Tuning a helical minibinder against an XRE family regulator

The binder covers a mostly helical surface on an XRE family transcriptional regulator from Spirochaetota, and the sequence used may be just one domain of that protein. The surface brings together the N-terminal helix, a short loop and the helices that follow it, with nonpolar and aromatic side chains bordered by charged ones. All structures here are computed, and each outcome comes from comparing predicted interfaces, with nothing measured in a lab.

Target sequence: MKNREIGQAIKELRLQKNMTQEELIEKADLSRSQLYYIESGRRTPRLPTIYSICAALELTFLEFVHYLYRYSPTSSTPSISSIDAPGATIG

Starting binder sequence: SIFRRFLRRLRRKFRREVKKAKRRGESEADLLEILMEVISELREFAEKNEEEVDEREIYEFFKELEKILREYLEEQ

The predicted pose of the binder on its target:
Amino acid sequence: MKNREIGQAIKELRLQKNMTQEELIEKADLSRSQLYYIESGRRTPRLPTIYSICAALELTFLEFVHYLYRYSPTSSTPSISSIDAPGATIG
Amino acid sequence: SIFRRFLRRLRRKFRREVKKAKRRGESEADLLEILMEVISELREFAEKNEEEVDEREIYEFFKELEKILREYLEEQ
């Protein structure tokens, strides 16, 4: 569950920044398989990888952690429609 | 305050778990799992104790957690 949460948060942040997977791979110096495992929630990324992703997304580590703290897809609400509120534009 | 004491307890738990992972030779991926568990505990406390939550103290708490992670990686 925690792995999916991290991966989904990274995906949402990437989409908010209007970035393709290829762009994130390039900016964060990742492999395609690394990003695939991360966004699908199959494995928790290594800490240096998180720092590289944060840099590519123009976020500090603290901003990312604070986002994770506030990012709670569901603890008391059903999971039916939490995906239907994408693209909260920063602004 | 009750919230400040809770955060100190969580920080000590985080430090212990990070130190334990280092002794076992576990990867940096396990550090992020430990971090997510601490975040979950913070969310649970905040949900149940909204009146005690102080956003400034949460920010400082995350700064302290990052410092622990950086020391693990860089031996600072």

The 76-residue binder meets the target with its second and third helices. Along helix 2, L32 rests against target T44, P45, L47 and I50, M36 lies on the N-terminal helix, and I39, L42 and R43 gather around target Y69. Helix 3 runs across target Y69, H66, V65, L62, F61, Y51 and L47. Each candidate is built from the best design so far, which I call the template, and is compared with it. Changes always refer to binder residues.

The first candidate, F62L in helix 3, is predicted to be harmless. The phenylalanine lies against target V65, H66 and Y69, while the smaller leucine reaches only V65 and H66. Binder E66 also loses its hydrogen bond to target Y51 and its contact with target L62. These losses cost little, perhaps because leucine still covers the patch with a nonpolar group. A tie is not adopted, so the template stays.

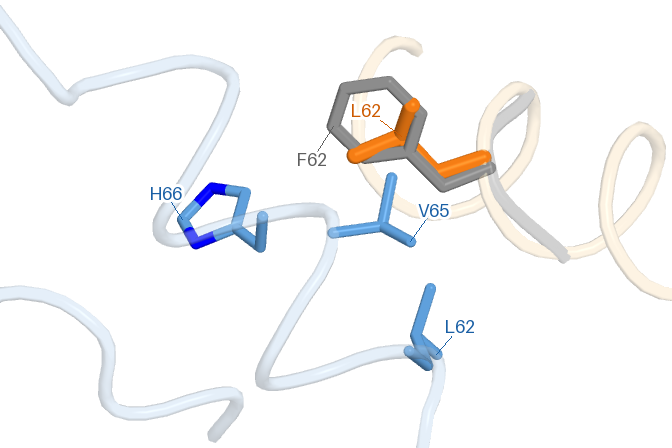
F62L beside target L62, V65 and H66, with the old binder laid onto the new pose, the old side chain in gray, the new one in orange and target residues in blue. Here and below, any dashes link polar atoms that lie close in one sampled model; some don't hold up in repeat predictions, and the text doesn't count them.

With L32F+I58V, the ranking is about the same. In helix 2, the new ring at 32 keeps target P45, L47 and I50, gives up T44 and reaches I6 and F64. In helix 3, V58 touches target Y69 as isoleucine does. Nearby, binder M36 trades target K2 and E5 for M1, including a backbone hydrogen bond, binder L35 gains target F61, and binder A29 leaves target T44. The site seems to have room for a ring, though the rearrangement brings no net gain.

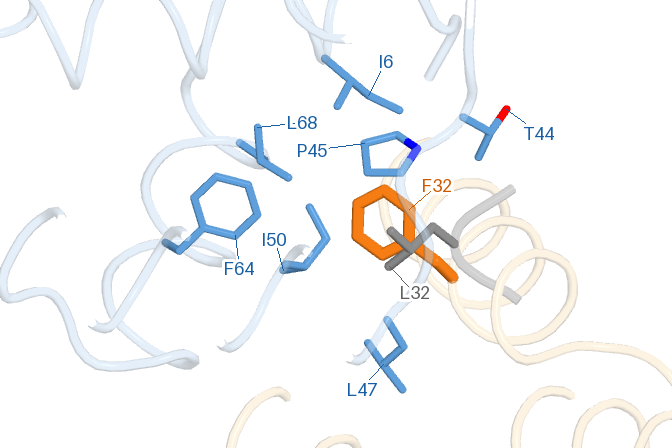
L32F among target I6, T44, P45, L47, I50, F64 and L68.

A29S leaves predicted binding unchanged. This residue, near the start of helix 2, sits against T44 in the target's loop, and serine does the same. The added hydroxyl finds no hydrogen bond partner on the target, so the two small side chains look interchangeable.

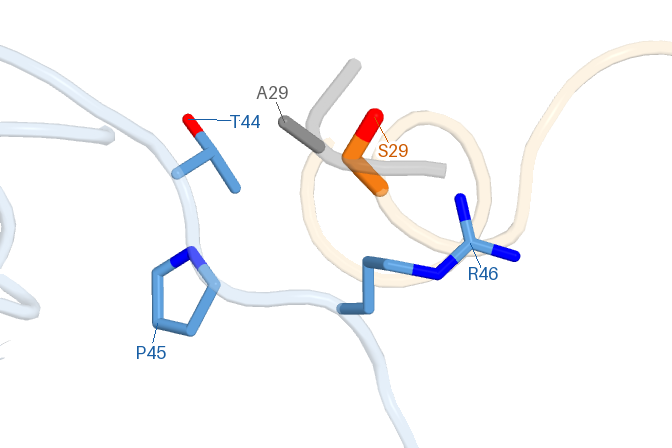
A29S next to target T44, P45 and R46.

I58V on its own makes no real difference to the ranking. Both side chains touch target Y69. Valine is isoleucine minus a methylene group, and that extra carbon appears unnecessary for reaching the ring.

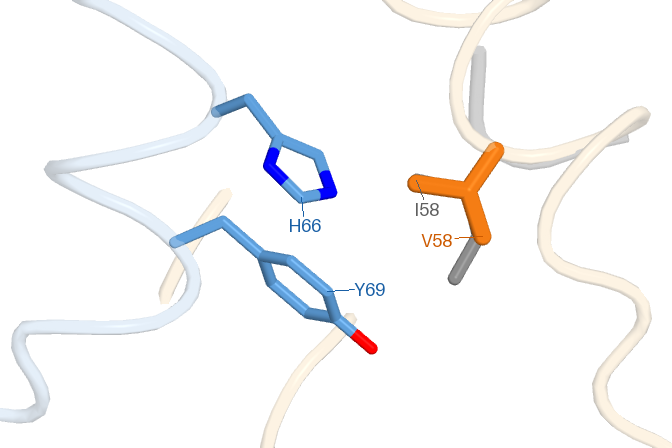
I58V with target H66 and Y69.

For L35I+E55Y, predicted affinity falls sharply. Position 35 in helix 2 is only marginally at the interface, with leucine grazing target F61 and V65 and isoleucine grazing L47 and F61. In helix 3, E55 hydrogen bonds to target H66, whereas the tyrosine makes no lasting contact with the target. The lost bond is a plausible cause, but a beta-branched residue at 35 could also sit less comfortably in the helix, and the pair does not separate these effects.

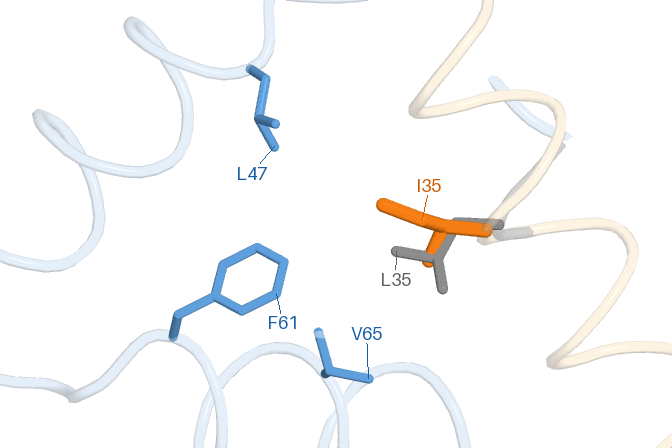
L35I near target L47, F61 and V65.

E55F ranks worse. The phenylalanine lies against target H66 and against A85 in the target's tail, but it cannot reproduce the glutamate's hydrogen bond. Binder E66 also loses touch with target L62. Since both aromatic replacements at 55 give up the same bond, I infer that H66 is better served by a polar partner here than by a ring.

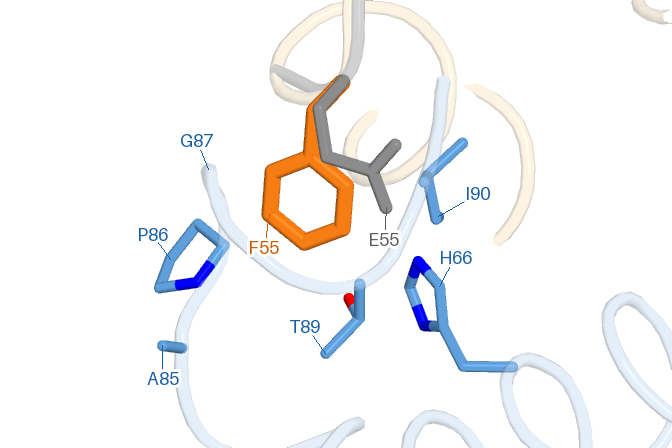
E55F with target H66, A85, P86, G87, T89 and I90, the old binder laid onto the new pose.

A46F, in helix 2, is predicted to be harmful. Alanine only brushes target Y69, and the much larger phenylalanine does no more than that. The contacts don't explain the drop, though the added bulk evidently buys no useful packing.

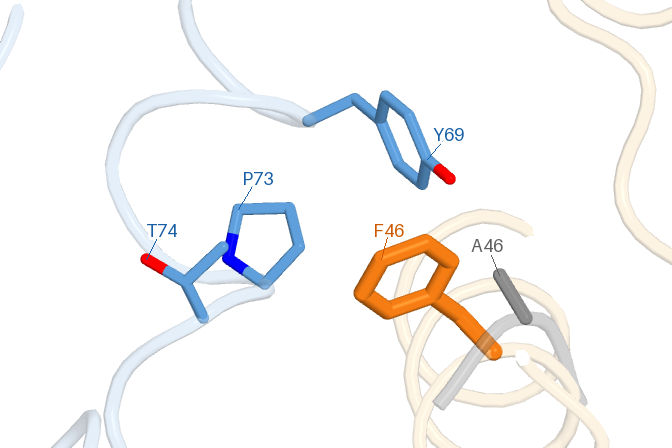
A46F near target Y69, P73 and T74.

Predicted binding is weaker with S27M+E66R. Position 27, in the loop before helix 2, has no persistent target contact as either residue. In helix 3, the arginine at 66 still lies against target F61 and L62 but lacks the glutamate's hydrogen bond to Y51. Binder L31, L32 and M36 pick up target L47, I6 and L68 respectively, while binder A29 loses target T44. The charge reversal at 66 is the likelier culprit, but it is not tested alone, and the F62L candidate loses the same hydrogen bond without penalty.

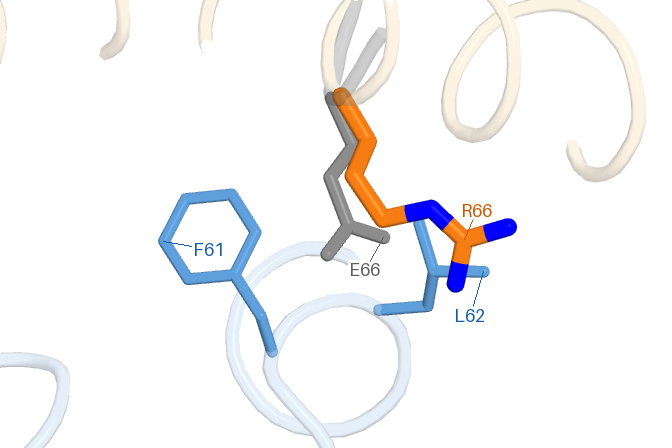
E66R beside target F61 and L62, with the old binder laid onto the new pose.

E28D+A29G ranks level with the template. At the start of helix 2, E28 forms a salt bridge with target R46 and also touches P48. The shorter aspartate stays against R46 but loses both the bridge and P48. Glycine at 29 only skims target T44 and P45, and binder M36 gains target L68. This end of the helix seems able to shed some contact at little cost.

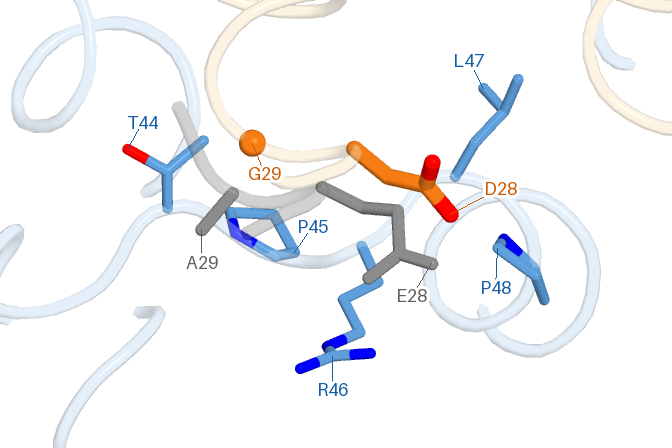
E28D and A29G along target T44, P45, R46, L47 and P48.

E33H is predicted to be neutral. The glutamate, in helix 2, makes only glancing contact with target N3 and T44, while histidine forms a hydrogen bond with N3. A bond at the rim of an interface competes with water, which may be why this one adds nothing noticeable.

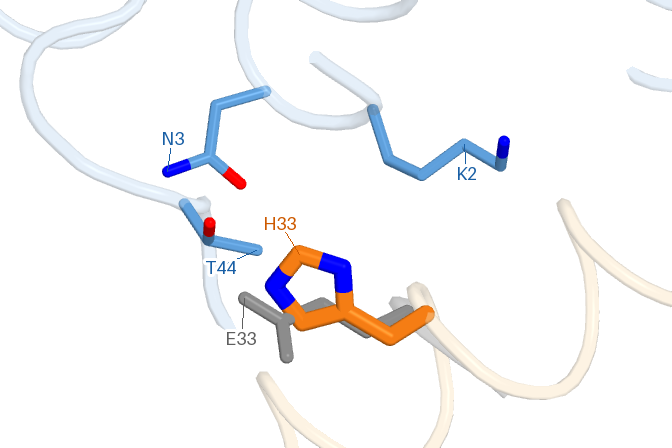
E33H with target K2, N3 and T44.

Taken alone, E28D leaves predicted affinity where it is. The aspartate touches target R46 and L47, again without the glutamate's salt bridge or its contact with P48. That supports the idea that the bridge to R46 contributes little.

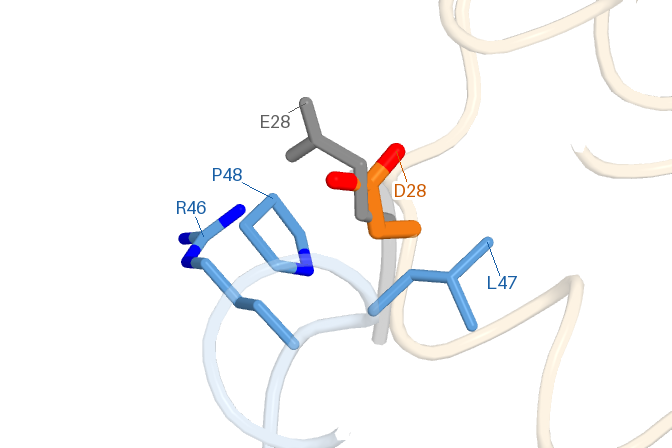
E28D beside target R46, L47 and P48.

S40D+Y59M ranks better. In helix 2, serine hardly reaches target K2, whereas aspartate forms a salt bridge with it, despite also sitting near the negative charge of target E5. In helix 3, tyrosine touches target L62, and the flexible methionine spans both L62 and H66. Binder E66 loses its contact with target L62. The new charge pair, the broader packing or both could account for the gain. This candidate becomes the template, and both changes carry forward.

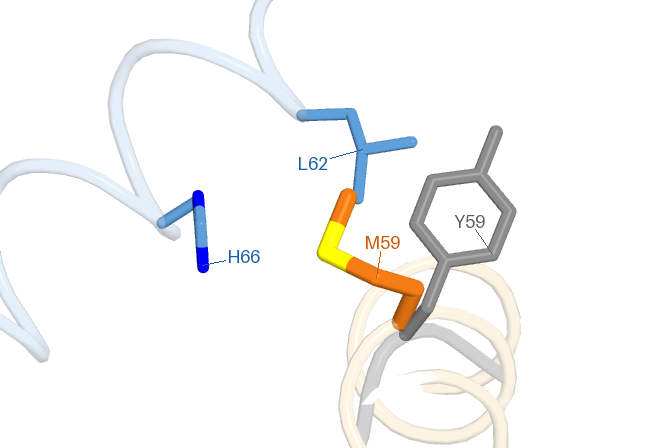
Y59M against target L62 and H66.

With A29Q+I58F, predicted binding is much weaker. Glutamine at 29 keeps the contact with target T44 and adds a hydrogen bond to its backbone. Phenylalanine at 58 keeps target Y69 and extends to H66, while binder F62 loses H66. On paper these are mostly gains, so the contacts explain the size of the drop poorly. Both changes enlarge positions that tolerate small residues, which suggests crowding, but neither can be blamed individually.

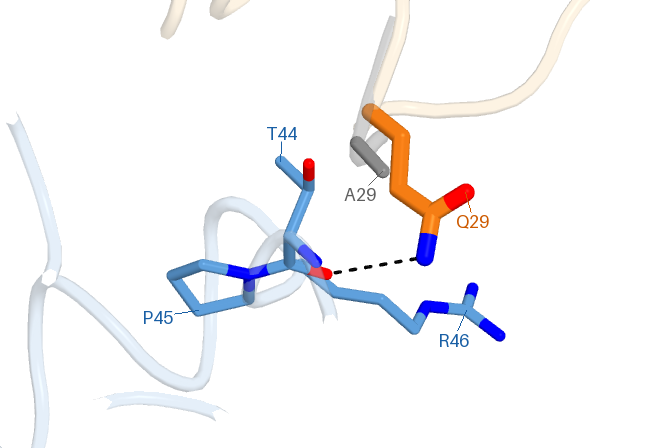
A29Q next to target T44, P45 and R46.

A29S, now on the template carrying D40 and M59, is predicted to be harmless. Serine rests on target T44 just as alanine does, matching its behavior in the starting design.

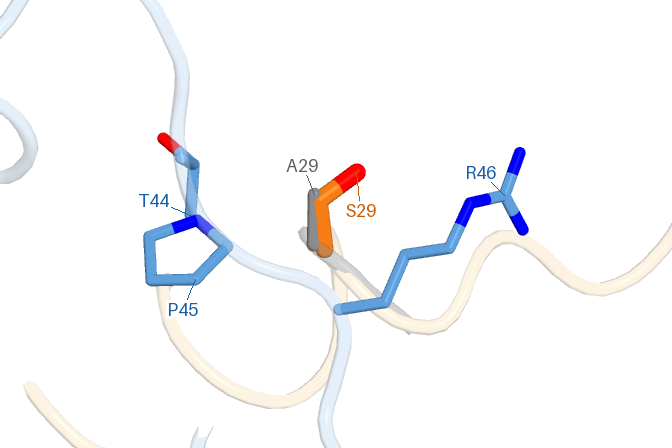
A29S on the updated template, with target T44, P45 and R46.

Predicted affinity rises with E33L. Where the glutamate barely reaches target T44, leucine settles against both T44 and K2, and neighboring binder L32 gains target I6. Lysine has a long hydrocarbon stem and threonine has a methyl group, so these polar residues can offer a nonpolar surface. Given that histidine's hydrogen bond brings no gain, this spot appears to reward hydrophobic cover. E33L joins the template.

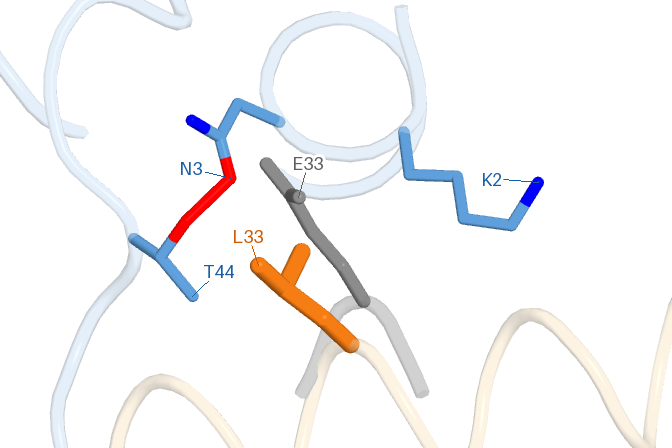
E33L with target K2, N3 and T44.

R43K+L73F is predicted to be harmful. In helix 2, R43 forms a salt bridge with target E5, hydrogen bonds to the backbone of L68, Y69 and Y71, and lies against Y69. Lysine keeps that packing and the bonds to L68 and Y71, but loses the salt bridge and the bond to Y69. Near the end of helix 3, phenylalanine at 73 keeps target L47 and adds P48. Lysine's single amino group probably cannot serve as many partners as arginine's guanidinium, although L73F may share the blame.

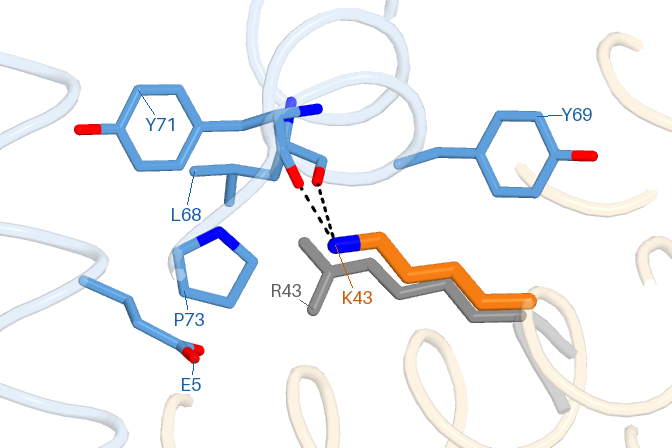
R43K with target E5, L68, Y69, Y71 and P73.

The ranking holds steady for E28Q+I58V. Glutamine at 28 still touches target R46 and P48 but gives up L47 and, being uncharged, the salt bridge. Valine at 58 stays on target Y69. As with aspartate at 28, losing the bridge has no evident cost.

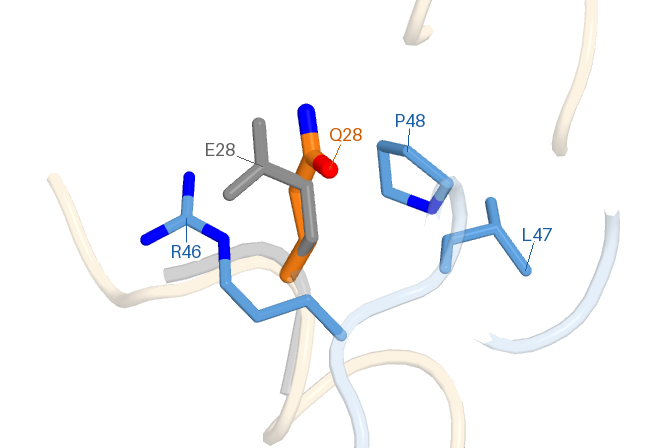
E28Q beside target R46, L47 and P48.

R43A ranks worse. Alanine still touches target Y69, but the salt bridge to E5 and all of the arginine's hydrogen bonds to the target backbone are gone. Binder D40 makes closer contact with target K2, and binder M36 loses target E5. Because this change stands alone, it shows that the arginine matters to the prediction, most likely through the polar network that lysine only partly preserves.

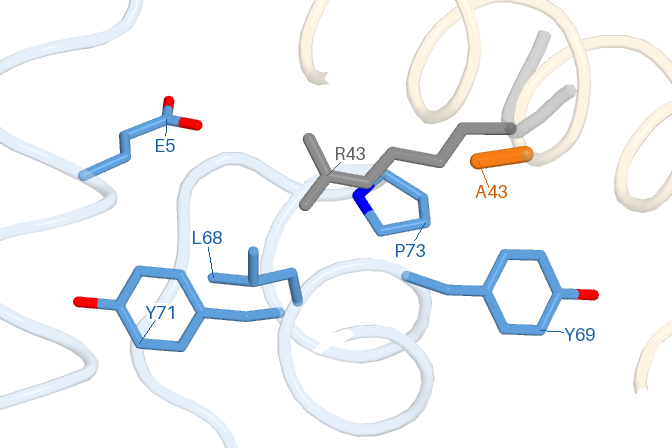
R43A with target E5, L68, Y69, Y71 and P73.

I58V on the current template has no appreciable effect on predicted binding. Valine again keeps the contact with target Y69, so either branched side chain seems sufficient, and the template retains isoleucine.

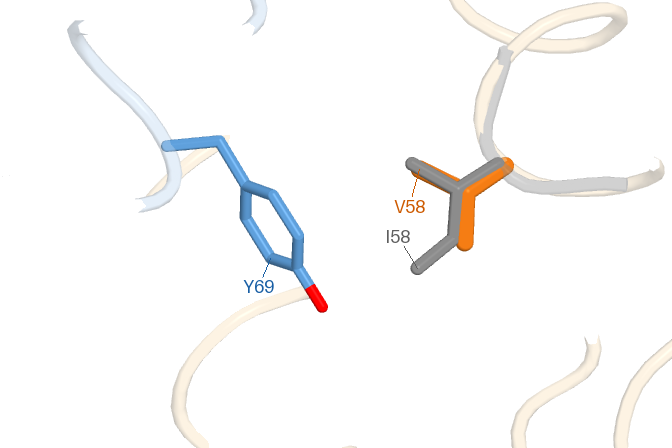
I58V against target Y69.

The best design overall is the start plus E33L+S40D+Y59M. It ranks better than the starting binder, and its interface is predicted with confidence.

Final binder sequence: SIFRRFLRRLRRKFRREVKKAKRRGESEADLLLILMEVIDELREFAEKNEEEVDEREIMEFFKELEKILREYLEEQ

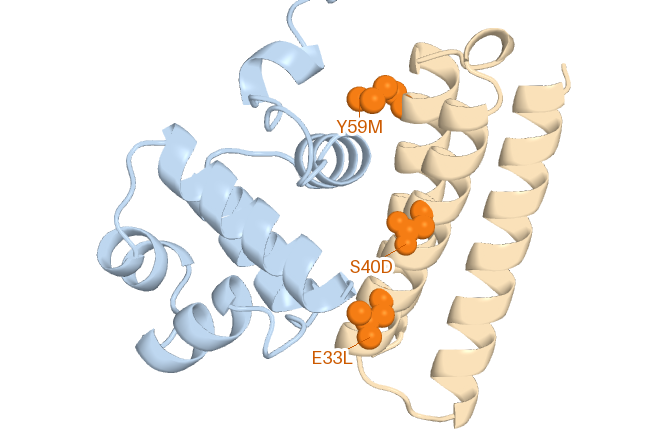
The whole final complex, with the target in pale blue, the binder in pale orange and the side chains that differ from the start as orange spheres.

For this target, the predictions favor a nonpolar strip with well-placed polar anchors. Binder L32, M36, I39, L42, I58, F62, L69 and L73 cover the surface formed by target I6, L47, I50, F61, V65, L68 and Y69, though several of them are never varied. Leucine or phenylalanine fits at 62 and, judging from a paired change, at 32, while isoleucine or valine fits at 58. Leucine at 33 usefully extends the strip over target K2 and T44.

The best-supported anchors are arginine at 43, for target E5 and the backbone around Y69, and glutamate at 55, for target H66. Aspartate at 40 facing target K2 and methionine at 59 over target L62 and H66 are favored as a pair. Glutamate at 66, facing target Y51, is worth keeping on weaker evidence. Position 28 can do without its salt bridge, and 29 accepts alanine, serine or glycine.

The predictions argue against stripping the arginine from 43 or putting phenylalanine at 46 or 55. They also disfavor the combinations R43K+L73F and S27M+E66R, and especially L35I+E55Y and A29Q+I58F.